# Nanobody substitutions against a DUF504 domain-containing protein

The starting design was a 125-residue nanobody (VHH) for which the model found no reliable placement on its target, a DUF504 domain-containing protein from a Candidatus Woesearchaeota archaeon. Binding was never measured, and all structures and effects described here are computational predictions.

Target: MISIREMLNRIRFDNNLNKEEYMFFYEDRILKSKKSFKFRDIKDFNAFLTIKAGNKAFELPLHRIRKVTRNNKLIWERKNGLQKH

Starting nanobody: QVQLVESGGGVVQPGRSLRLSCAASGSTYGIADMGWYRQAPGKQRELVASIDTDDGSTNYADSVKGRFTISRDNSKNTMYLQMNSLKPEDTAVYYCYAGRWLPVGVTNPDDYNYWGQGTQVTVSS

Predicted starting complex, target first:
Amino acid sequence: MISIREMLNRIRFDNNLNKEEYMFFYEDRILKSKKSFKFRDIKDFNAFLTIKAGNKAFELPLHRIRKVTRNNKLIWERKNGLQKH
Amino acid sequence: QVQLVESGGGVVQPGRSLRLSCAASGSTYGIADMGWYRQAPGKQRELVASIDTDDGSTNYADSVKGRFTISRDNSKNTMYLQMNSLKPEDTAVYYCYAGRWLPVGVTNPDDYNYWGQGTQVTVSS
Repeated sequence: MISIREMLNRIRFDNNLNKEEYMFFYEDRILKSKKSFKFRDIKDFNAFLTIKAGNKAFELPLHRIRKVTRNNKLIWERKNGLQKH
Repeated sequence: QVQLVESGGGVVQPGRSLRLSCAASGSTYGIADMGWYRQAPGKQRELVASIDTDDGSTNYADSVKGRFTISRDNSKNTMYLQMNSLKPEDTAVYYCYAGRWLPVGVTNPDDYNYWGQGTQVTVSS
């Protein structure tokens, strides 16, 4: 399974991929809430994602992304809970 | 979009059991939790039970602990509520719900829940 960084780079630079097809899922540990965002919400990424949220932005470590879907189908998943690696 | 369809309600005597089912259809990968609310006439809708879709952790209202069990069959996108030792106080319309992973920037999370149509449970002698 490729890394989340490699996946983000493929989506960013491969003109054959439709960026609007991708959703990203993470858990906000402070608010204890499960959140999602689209590739277009990402303003930039290196070690952290900078994500637009309405009129504000925040930074998210790449490690916090738990799932990625393309056209509502799971294509990438970070193991957690009983299967932590 | 997700559609939820409840079934399994009915009329039963006190002390008996019922099993409610909630079948989910559509795109379910964005669902964070699922569960049941109930509403008796003249009362506010209250949470009965919920289950986390990732780790399967459950939460129950105090009034149903030890009597009701929520479970989920991921292969069928179906959730169940096993209701044992039913009491007249359990009489209500039971609603299945599914809560979404919230898009960043959303300020009204209630717009992102899905609800079933409700199924009547009546416990009377």

Residues are numbered sequentially along each chain, without an antibody numbering scheme. All substitutions were in the nanobody, and each mutant was compared with the parent sequence, the best design up to that point.

## 1. Leu102→Thr and Gly105→Met

These CDR3 residues had no defined contacts in the starting design. Replacing them was predicted to be harmful. The mutant also lacked a reliable placement, so contacts offered no explanation.

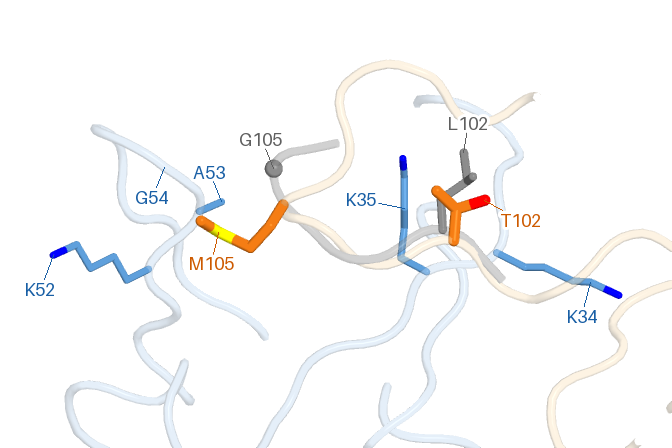
Leu102→Thr and Gly105→Met with target Lys34, Lys35 and Ala53, showing old side chains in gray, new ones in orange and target residues in blue. The close-ups each come from a single predicted structure, whose polar contacts are dashed; some don't hold up in repeat predictions, and the text doesn't count them.

## 2. Pro103→Tyr

Pro103, also in CDR3, had no known partner. Tyrosine there was predicted to be harmless, with no real gain. Placement remained uncertain, and the parent sequence was kept.

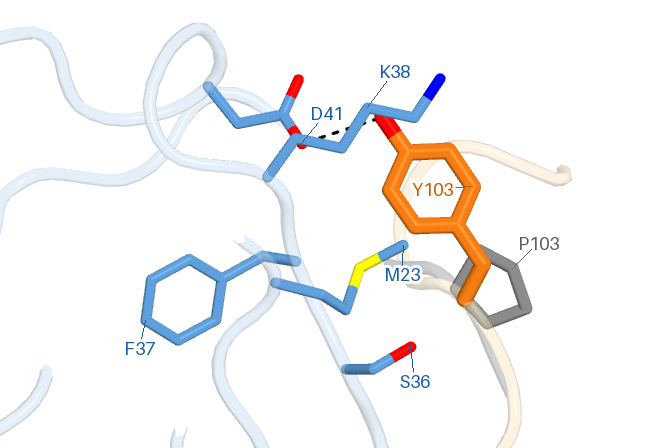
Pro103→Tyr with target Ser36, Phe37 and Lys38.

## 3. Tyr29→Phe and Trp101→Pro

This mutant altered aromatic residues in CDR1 and CDR3, neither with assignable contacts. The pair was predicted to be harmful, and no dependable pose emerged to show why.

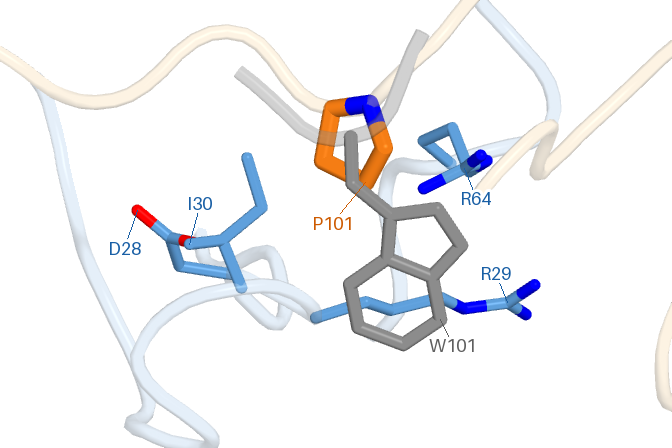
Trp101→Pro with target Asp28, Arg29 and Ile30, the old binder overlaid on the new pose.

## 4. Asp54→Gln

Asp54 in CDR2 had no established partner. Removing its negative charge was predicted to be harmful, although the pose was still too uncertain to identify a lost interaction.

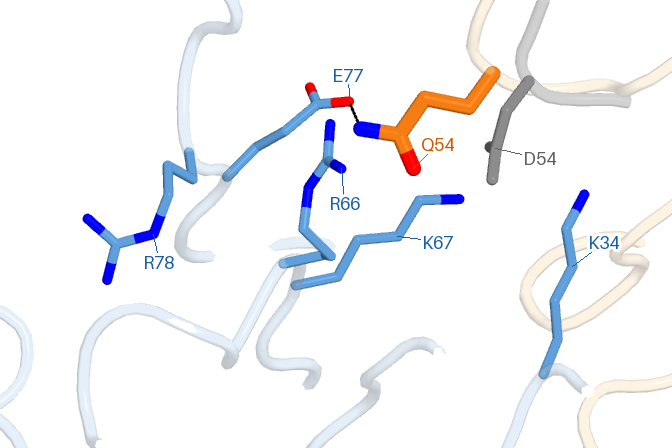
Asp54→Gln with target Lys34, Arg66 and Lys67.

## 5. Ser27→His, Trp101→Tyr and Leu102→Val

One CDR1 and two CDR3 residues, all without defined contacts, were replaced together. The combination was predicted to be very helpful and became the parent sequence.

The nanobody now adopted a defined pose. His27 lay against target Asn72 and hydrogen-bonded to it, while Tyr101 nestled among target Phe25, Tyr26, Lys34, Lys35 and Lys67. Val102 formed backbone-to-backbone hydrogen bonds with target Lys34 and Ser36, suggesting that CDR3 paired with a target strand. Valine favors extended backbones, and tyrosine can rest against both aromatic rings and lysine methylenes. Either may have helped, but no substitution could be credited alone.

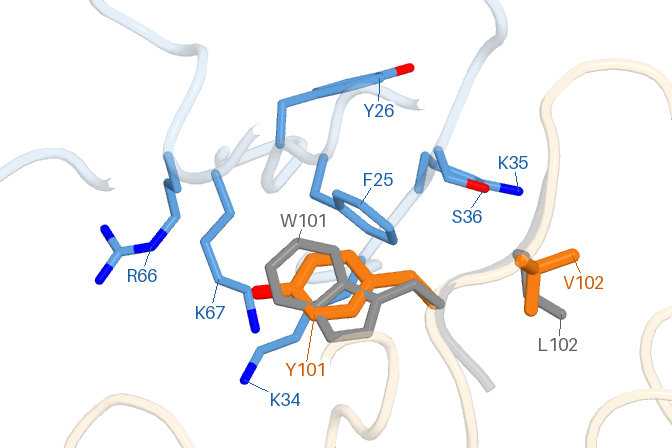
Trp101→Tyr and Leu102→Val with target Phe25, Tyr26, Lys34, Lys35 and Ser36.

## 6. Val104→Leu

Val104 in CDR3 touched target Tyr26, Phe37, Ala53 and Phe58, and its backbone bonded to that of Ser36. The larger leucine was predicted to be harmful. It kept the backbone bond and aromatic neighbors but exchanged target Ala53 for Lys35. This hydrophobic patch probably suited the compact, β-branched valine better.

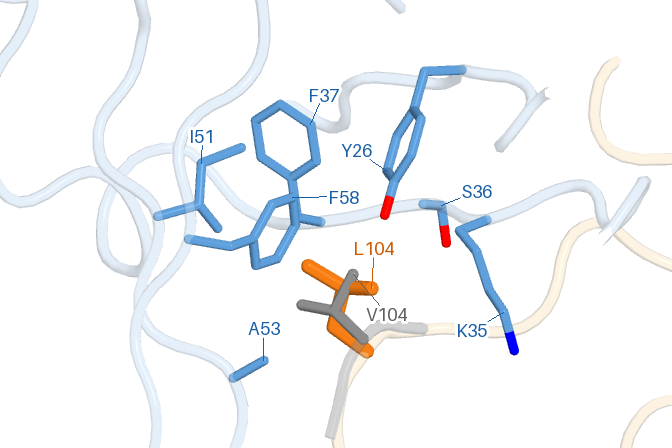
Val104→Leu with target Tyr26, Phe37, Ala53 and Phe58.

## 7. His27→Ser, Tyr29→Ser and Tyr101→Phe

In the parent sequence, His27 bonded to target Asn72, Tyr29 touched Leu74 and made a backbone hydrogen bond to Lys67, and Tyr101 lay beside Phe25 and Tyr26. Changing all three was predicted to be very harmful. The defined pose disappeared. Smaller CDR1 side chains or the missing Tyr101 hydroxyl could have been responsible.

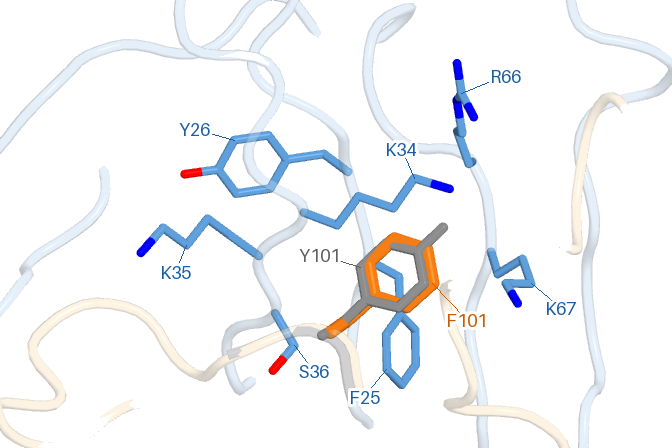
Tyr101→Phe with target Phe25, Tyr26, Lys34 and Lys67.

## 8. Pro103→Ser and Gly105→Ser

Pro103 only grazed target Ser36, and Gly105 brushed Ala53 and Gly54. The serine pair was predicted to be harmful. Ser103 still grazed Ser36, but Ser105 made no lasting contact. Nanobody Tyr101 lost target Tyr26, while Val104 gained Lys35. Proline and glycine may have mattered mainly for the shape of CDR3.

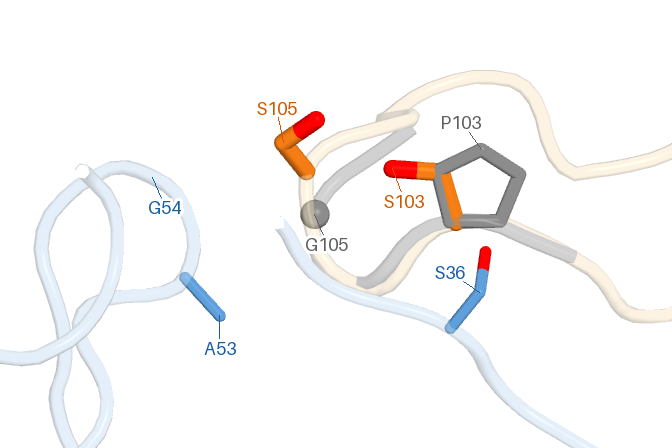
Pro103→Ser and Gly105→Ser with target Ser36, Ala53 and Gly54.

## 9. Ile31→Gln, Pro103→Arg and Val104→Tyr

Ile31 in CDR1 and Pro103 lightly touched target Lys67 and Ser36, respectively, while Val104 occupied the hydrophobic patch. This mutant was predicted to be very harmful and could not be placed reliably. Added bulk at position 104 or positive charge near the target's lysines may have contributed.

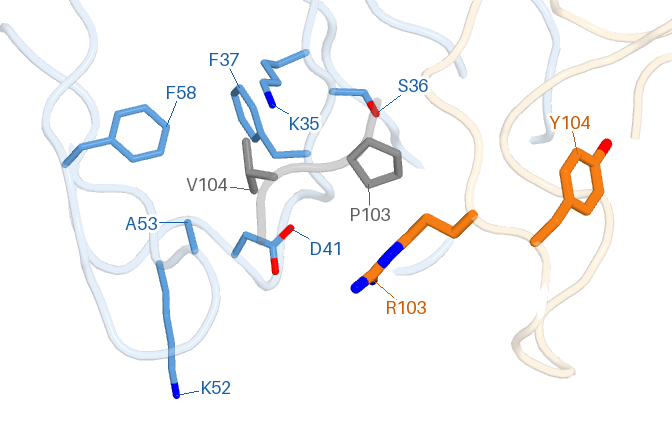
Val104→Tyr and Pro103→Arg overlaid on the parent pose, with target Ser36, Phe37 and Phe58.

## 10. Tyr101→Ser, Val102→Ile and Gly105→Phe

Tyr101 contacted target Phe25, Tyr26 and nearby lysines, Val102 paired with the Lys34–Ser36 backbone, and Gly105 skimmed Ala53 and Gly54. Together, the substitutions were predicted to be very harmful. No dependable pose remained, plausibly because a central ring was removed while another was added in place of glycine.

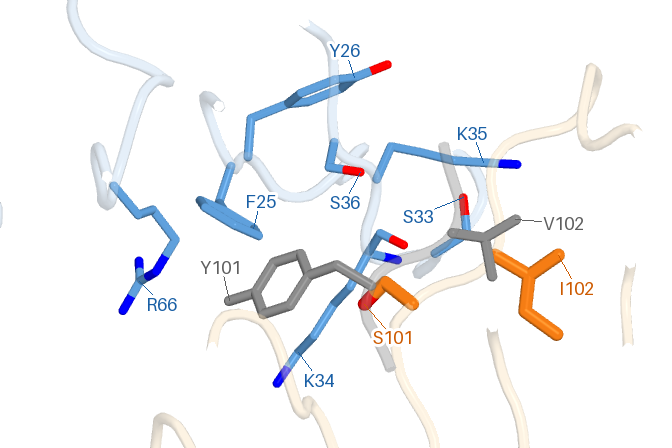
Tyr101→Ser and Val102→Ile overlaid on the parent pose, with target Phe25, Tyr26, Lys34 and Ser36.

## 11. Asp52→Glu

Asp52 in CDR2 formed a salt bridge with target Lys34. Lengthening it by a methylene was predicted to be harmful. The salt bridge survived, but nanobody Tyr29 lost its backbone bond to target Lys67. The longer acid may have nudged CDR1 out of position.

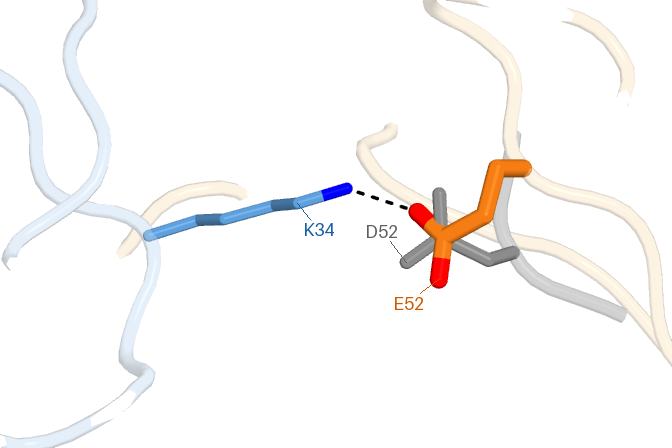
Asp52→Glu with target Lys34.

## 12. Tyr29→Leu and Val104→Ala

Tyr29 engaged target Lys67 and Leu74, and Val104 sat against Tyr26, Phe37, Ala53 and Phe58. The smaller side chains were predicted to be harmful. Leu29 touched target Thr69, Asn72 and Lys73 instead, without the Lys67 bond. Ala104 kept its backbone bond to Ser36 but reached only Phe58 within the patch, probably leaving it underfilled. Either change could explain the outcome.

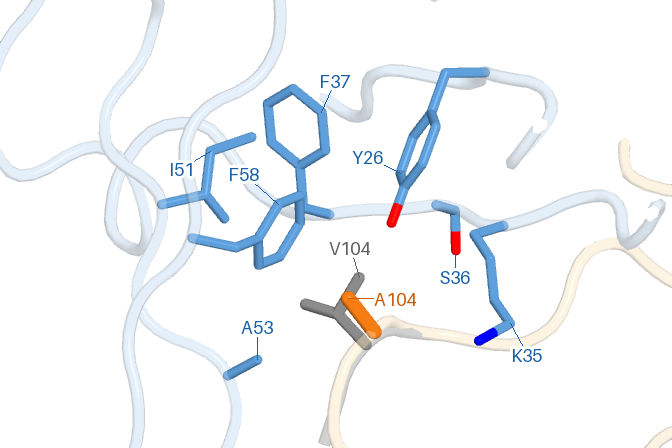
Val104→Ala with target Tyr26, Phe37, Ala53 and Phe58.

## 13. Gly30→Ala and Arg100→Leu

Gly30 in CDR1 made glancing contact with target Phe25, and Arg100 in CDR3 had no persistent partner. This pair was predicted to be helpful and was carried forward. Ala30 now rested against Phe25, whereas Leu100 remained out of contact. The added methyl group may have improved packing, and losing a positive charge may have suited this basic surface, but the effects were not separated.

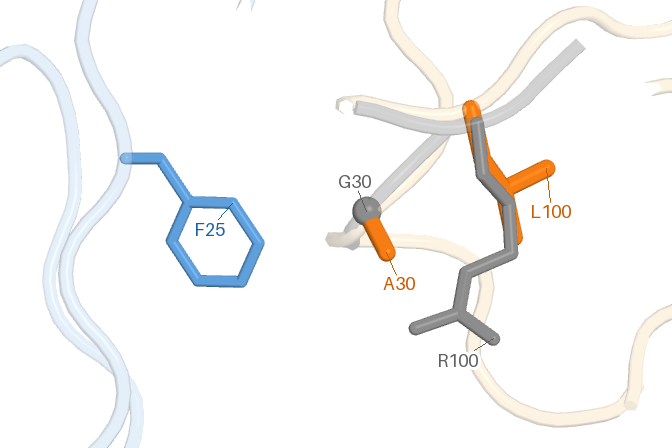
Gly30→Ala and Arg100→Leu with target Phe25.

## 14. Ser57→Ile and Val104→Tyr

Ser57 in CDR2 had no steady partner, while Val104 filled the hydrophobic patch. The mutant was predicted to be harmful. Ile57 stayed out of contact, and Tyr104 kept target Ser36, Ala53 and Phe58 but lost Tyr26 and Phe37. Nanobody Tyr101 lost target Lys67, and Tyr29 traded Leu74 for Phe25, Thr69 and a hydrogen bond to Asn72. An oversized ring at position 104 was the likelier cause.

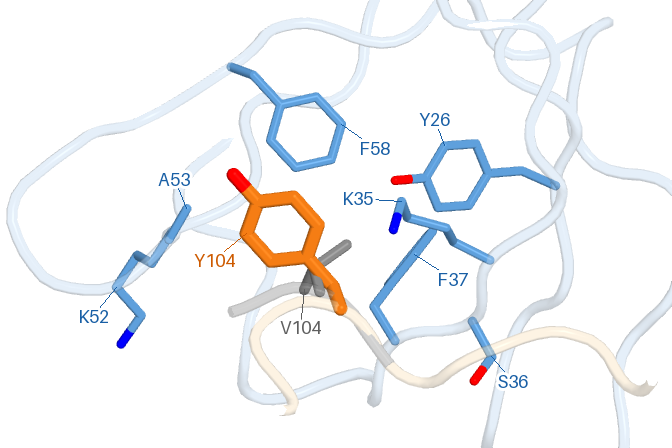
Val104→Tyr with target Tyr26, Phe37, Ala53 and Phe58.

## 15. Thr28→Ile

Thr28 in CDR1 made no lasting contact with the target. Isoleucine was predicted to be helpful, and the mutant became the parent sequence. Ile28 made none either, but its neighbor Tyr29 gained contact with target Lys73. The benefit was probably indirect, perhaps through the conformation of CDR1.

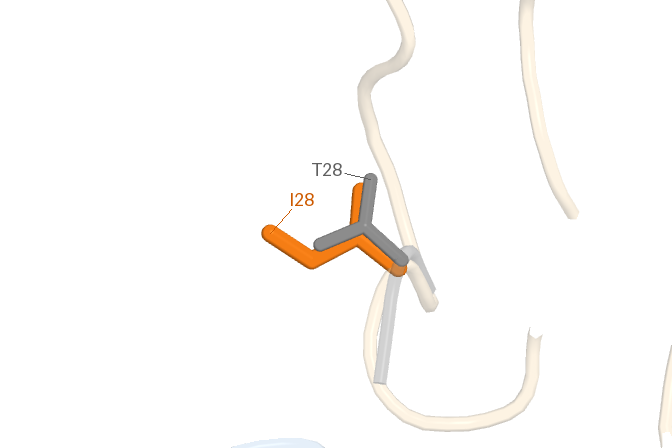
Thr28→Ile, with no target residue near enough to be drawn.

## 16. Tyr101→Pro

Tyr101 touched target Phe25, Tyr26, Lys34, Lys35 and Lys67. Proline was predicted to be harmful. It no longer reached Tyr26 or Lys67. Nanobody His27 lost its bond to target Asn72, and Tyr29 lost its Lys67 bond and Lys73 contact. New contacts from nanobody Ala30, Ile31 and Asp33 apparently did not compensate. The tyrosine ring may therefore also have helped to position CDR1.

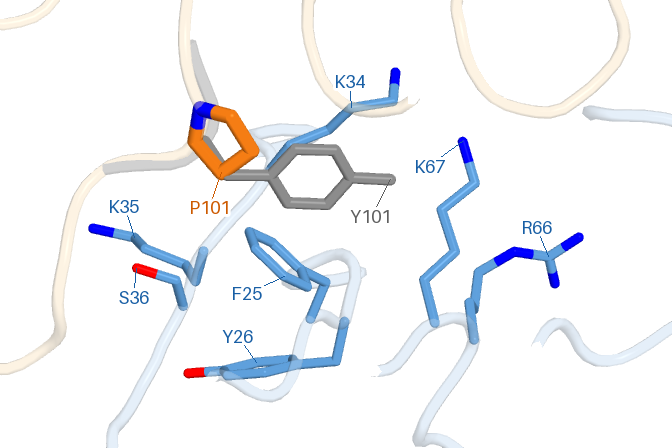
Tyr101→Pro with target Phe25, Tyr26, Lys34 and Lys67.

## 17. Asp54→Glu and Tyr101→Asp

Asp54 formed salt bridges with target Lys34, Arg66 and Lys67, which partly overlapped the site occupied by Tyr101. The double substitution was predicted to be very harmful. The pose became unreliable despite the extra negative charge, suggesting that charge could not replace aromatic packing, although the longer Glu54 may also have fitted poorly.

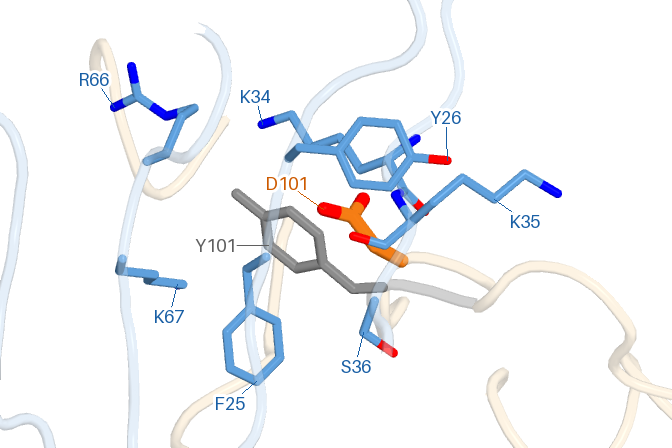
Tyr101→Asp overlaid on the parent pose, with target Phe25, Tyr26, Lys34 and Lys67.

## 18. Tyr29→Phe and Tyr101→Ile

Tyr29 engaged target Lys67, Lys73 and Leu74, and Tyr101 spanned Phe25, Tyr26 and the adjacent lysines. Replacing both was predicted to be very harmful. The pose shifted, Phe29 had no lasting contact, and Ile101, like proline, missed target Tyr26 and Lys67.

Nanobody His27 lost its bond to target Asn72, and Ala30 and Ala32 lost packing against Phe25 and Lys34, where Ile31 and Asp33 made new contacts. Hydrophobicity alone seemed insufficient at one or both substituted positions.

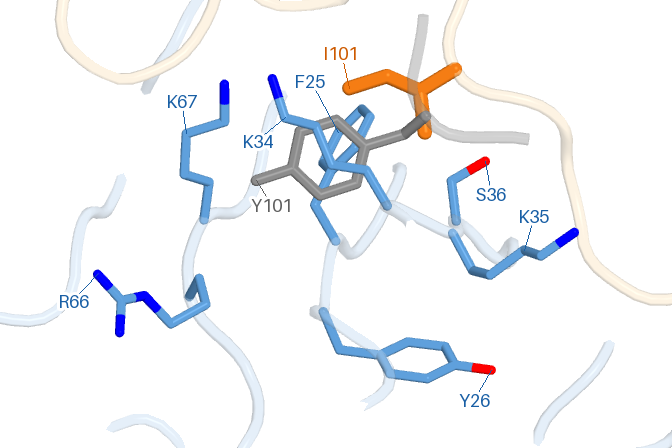
Tyr101→Ile with target Phe25, Tyr26, Lys34 and Lys67.

## Final design and target preferences

The best design was mutant 15, which carried Ser27→His, Thr28→Ile, Gly30→Ala, Arg100→Leu, Trp101→Tyr and Leu102→Val. It was predicted to be far better than the start, although confidence in its interface was only moderate.

Final nanobody: QVQLVESGGGVVQPGRSLRLSCAASGHIYAIADMGWYRQAPGKQRELVASIDTDDGSTNYADSVKGRFTISRDNSKNTMYLQMNSLKPEDTAVYYCYAGLYVPVGVTNPDDYNYWGQGTQVTVSS

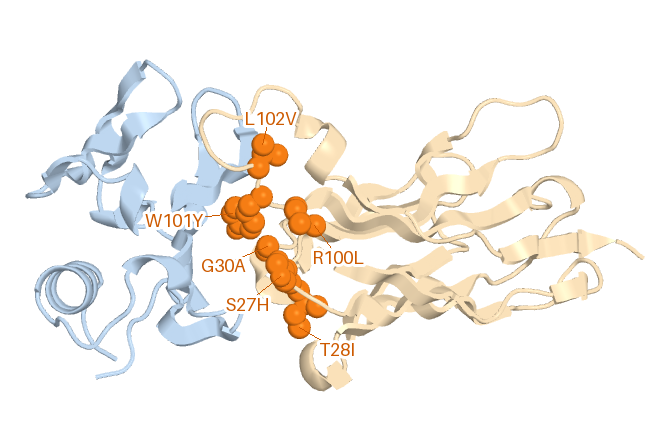
The final complex, with the target in pale blue, the nanobody in pale orange and side chains that differ from the start as orange spheres.

The predictions favored a CDR3 that paired with the target's Lys34–Ser36 strand through the backbones of Val102 and Val104. Position 101 preferred tyrosine, reaching target Phe25, Tyr26 and the surrounding lysines. Position 104 preferred a compact, branched hydrophobic side chain against target Tyr26, Phe37, Ala53 and Phe58.

In CDR2, the short acids Asp52 and Asp54 complemented the basic cluster of target Lys34, Arg66 and Lys67. In CDR1, the favored arrangement set His27 against target Asn72, Tyr29 against Lys73 and Leu74, and the small Ala30 and Ala32 against Phe25 and Lys34. Ile28 and possibly Leu100 helped without steady target contact.

The predictions argued against replacing nanobody Tyr101, resizing Val104 or lengthening the CDR2 acids. Mutants that altered Tyr29 or Gly105 also fared worse, as did those altering Pro103 once a pose was defined, though always alongside other substitutions.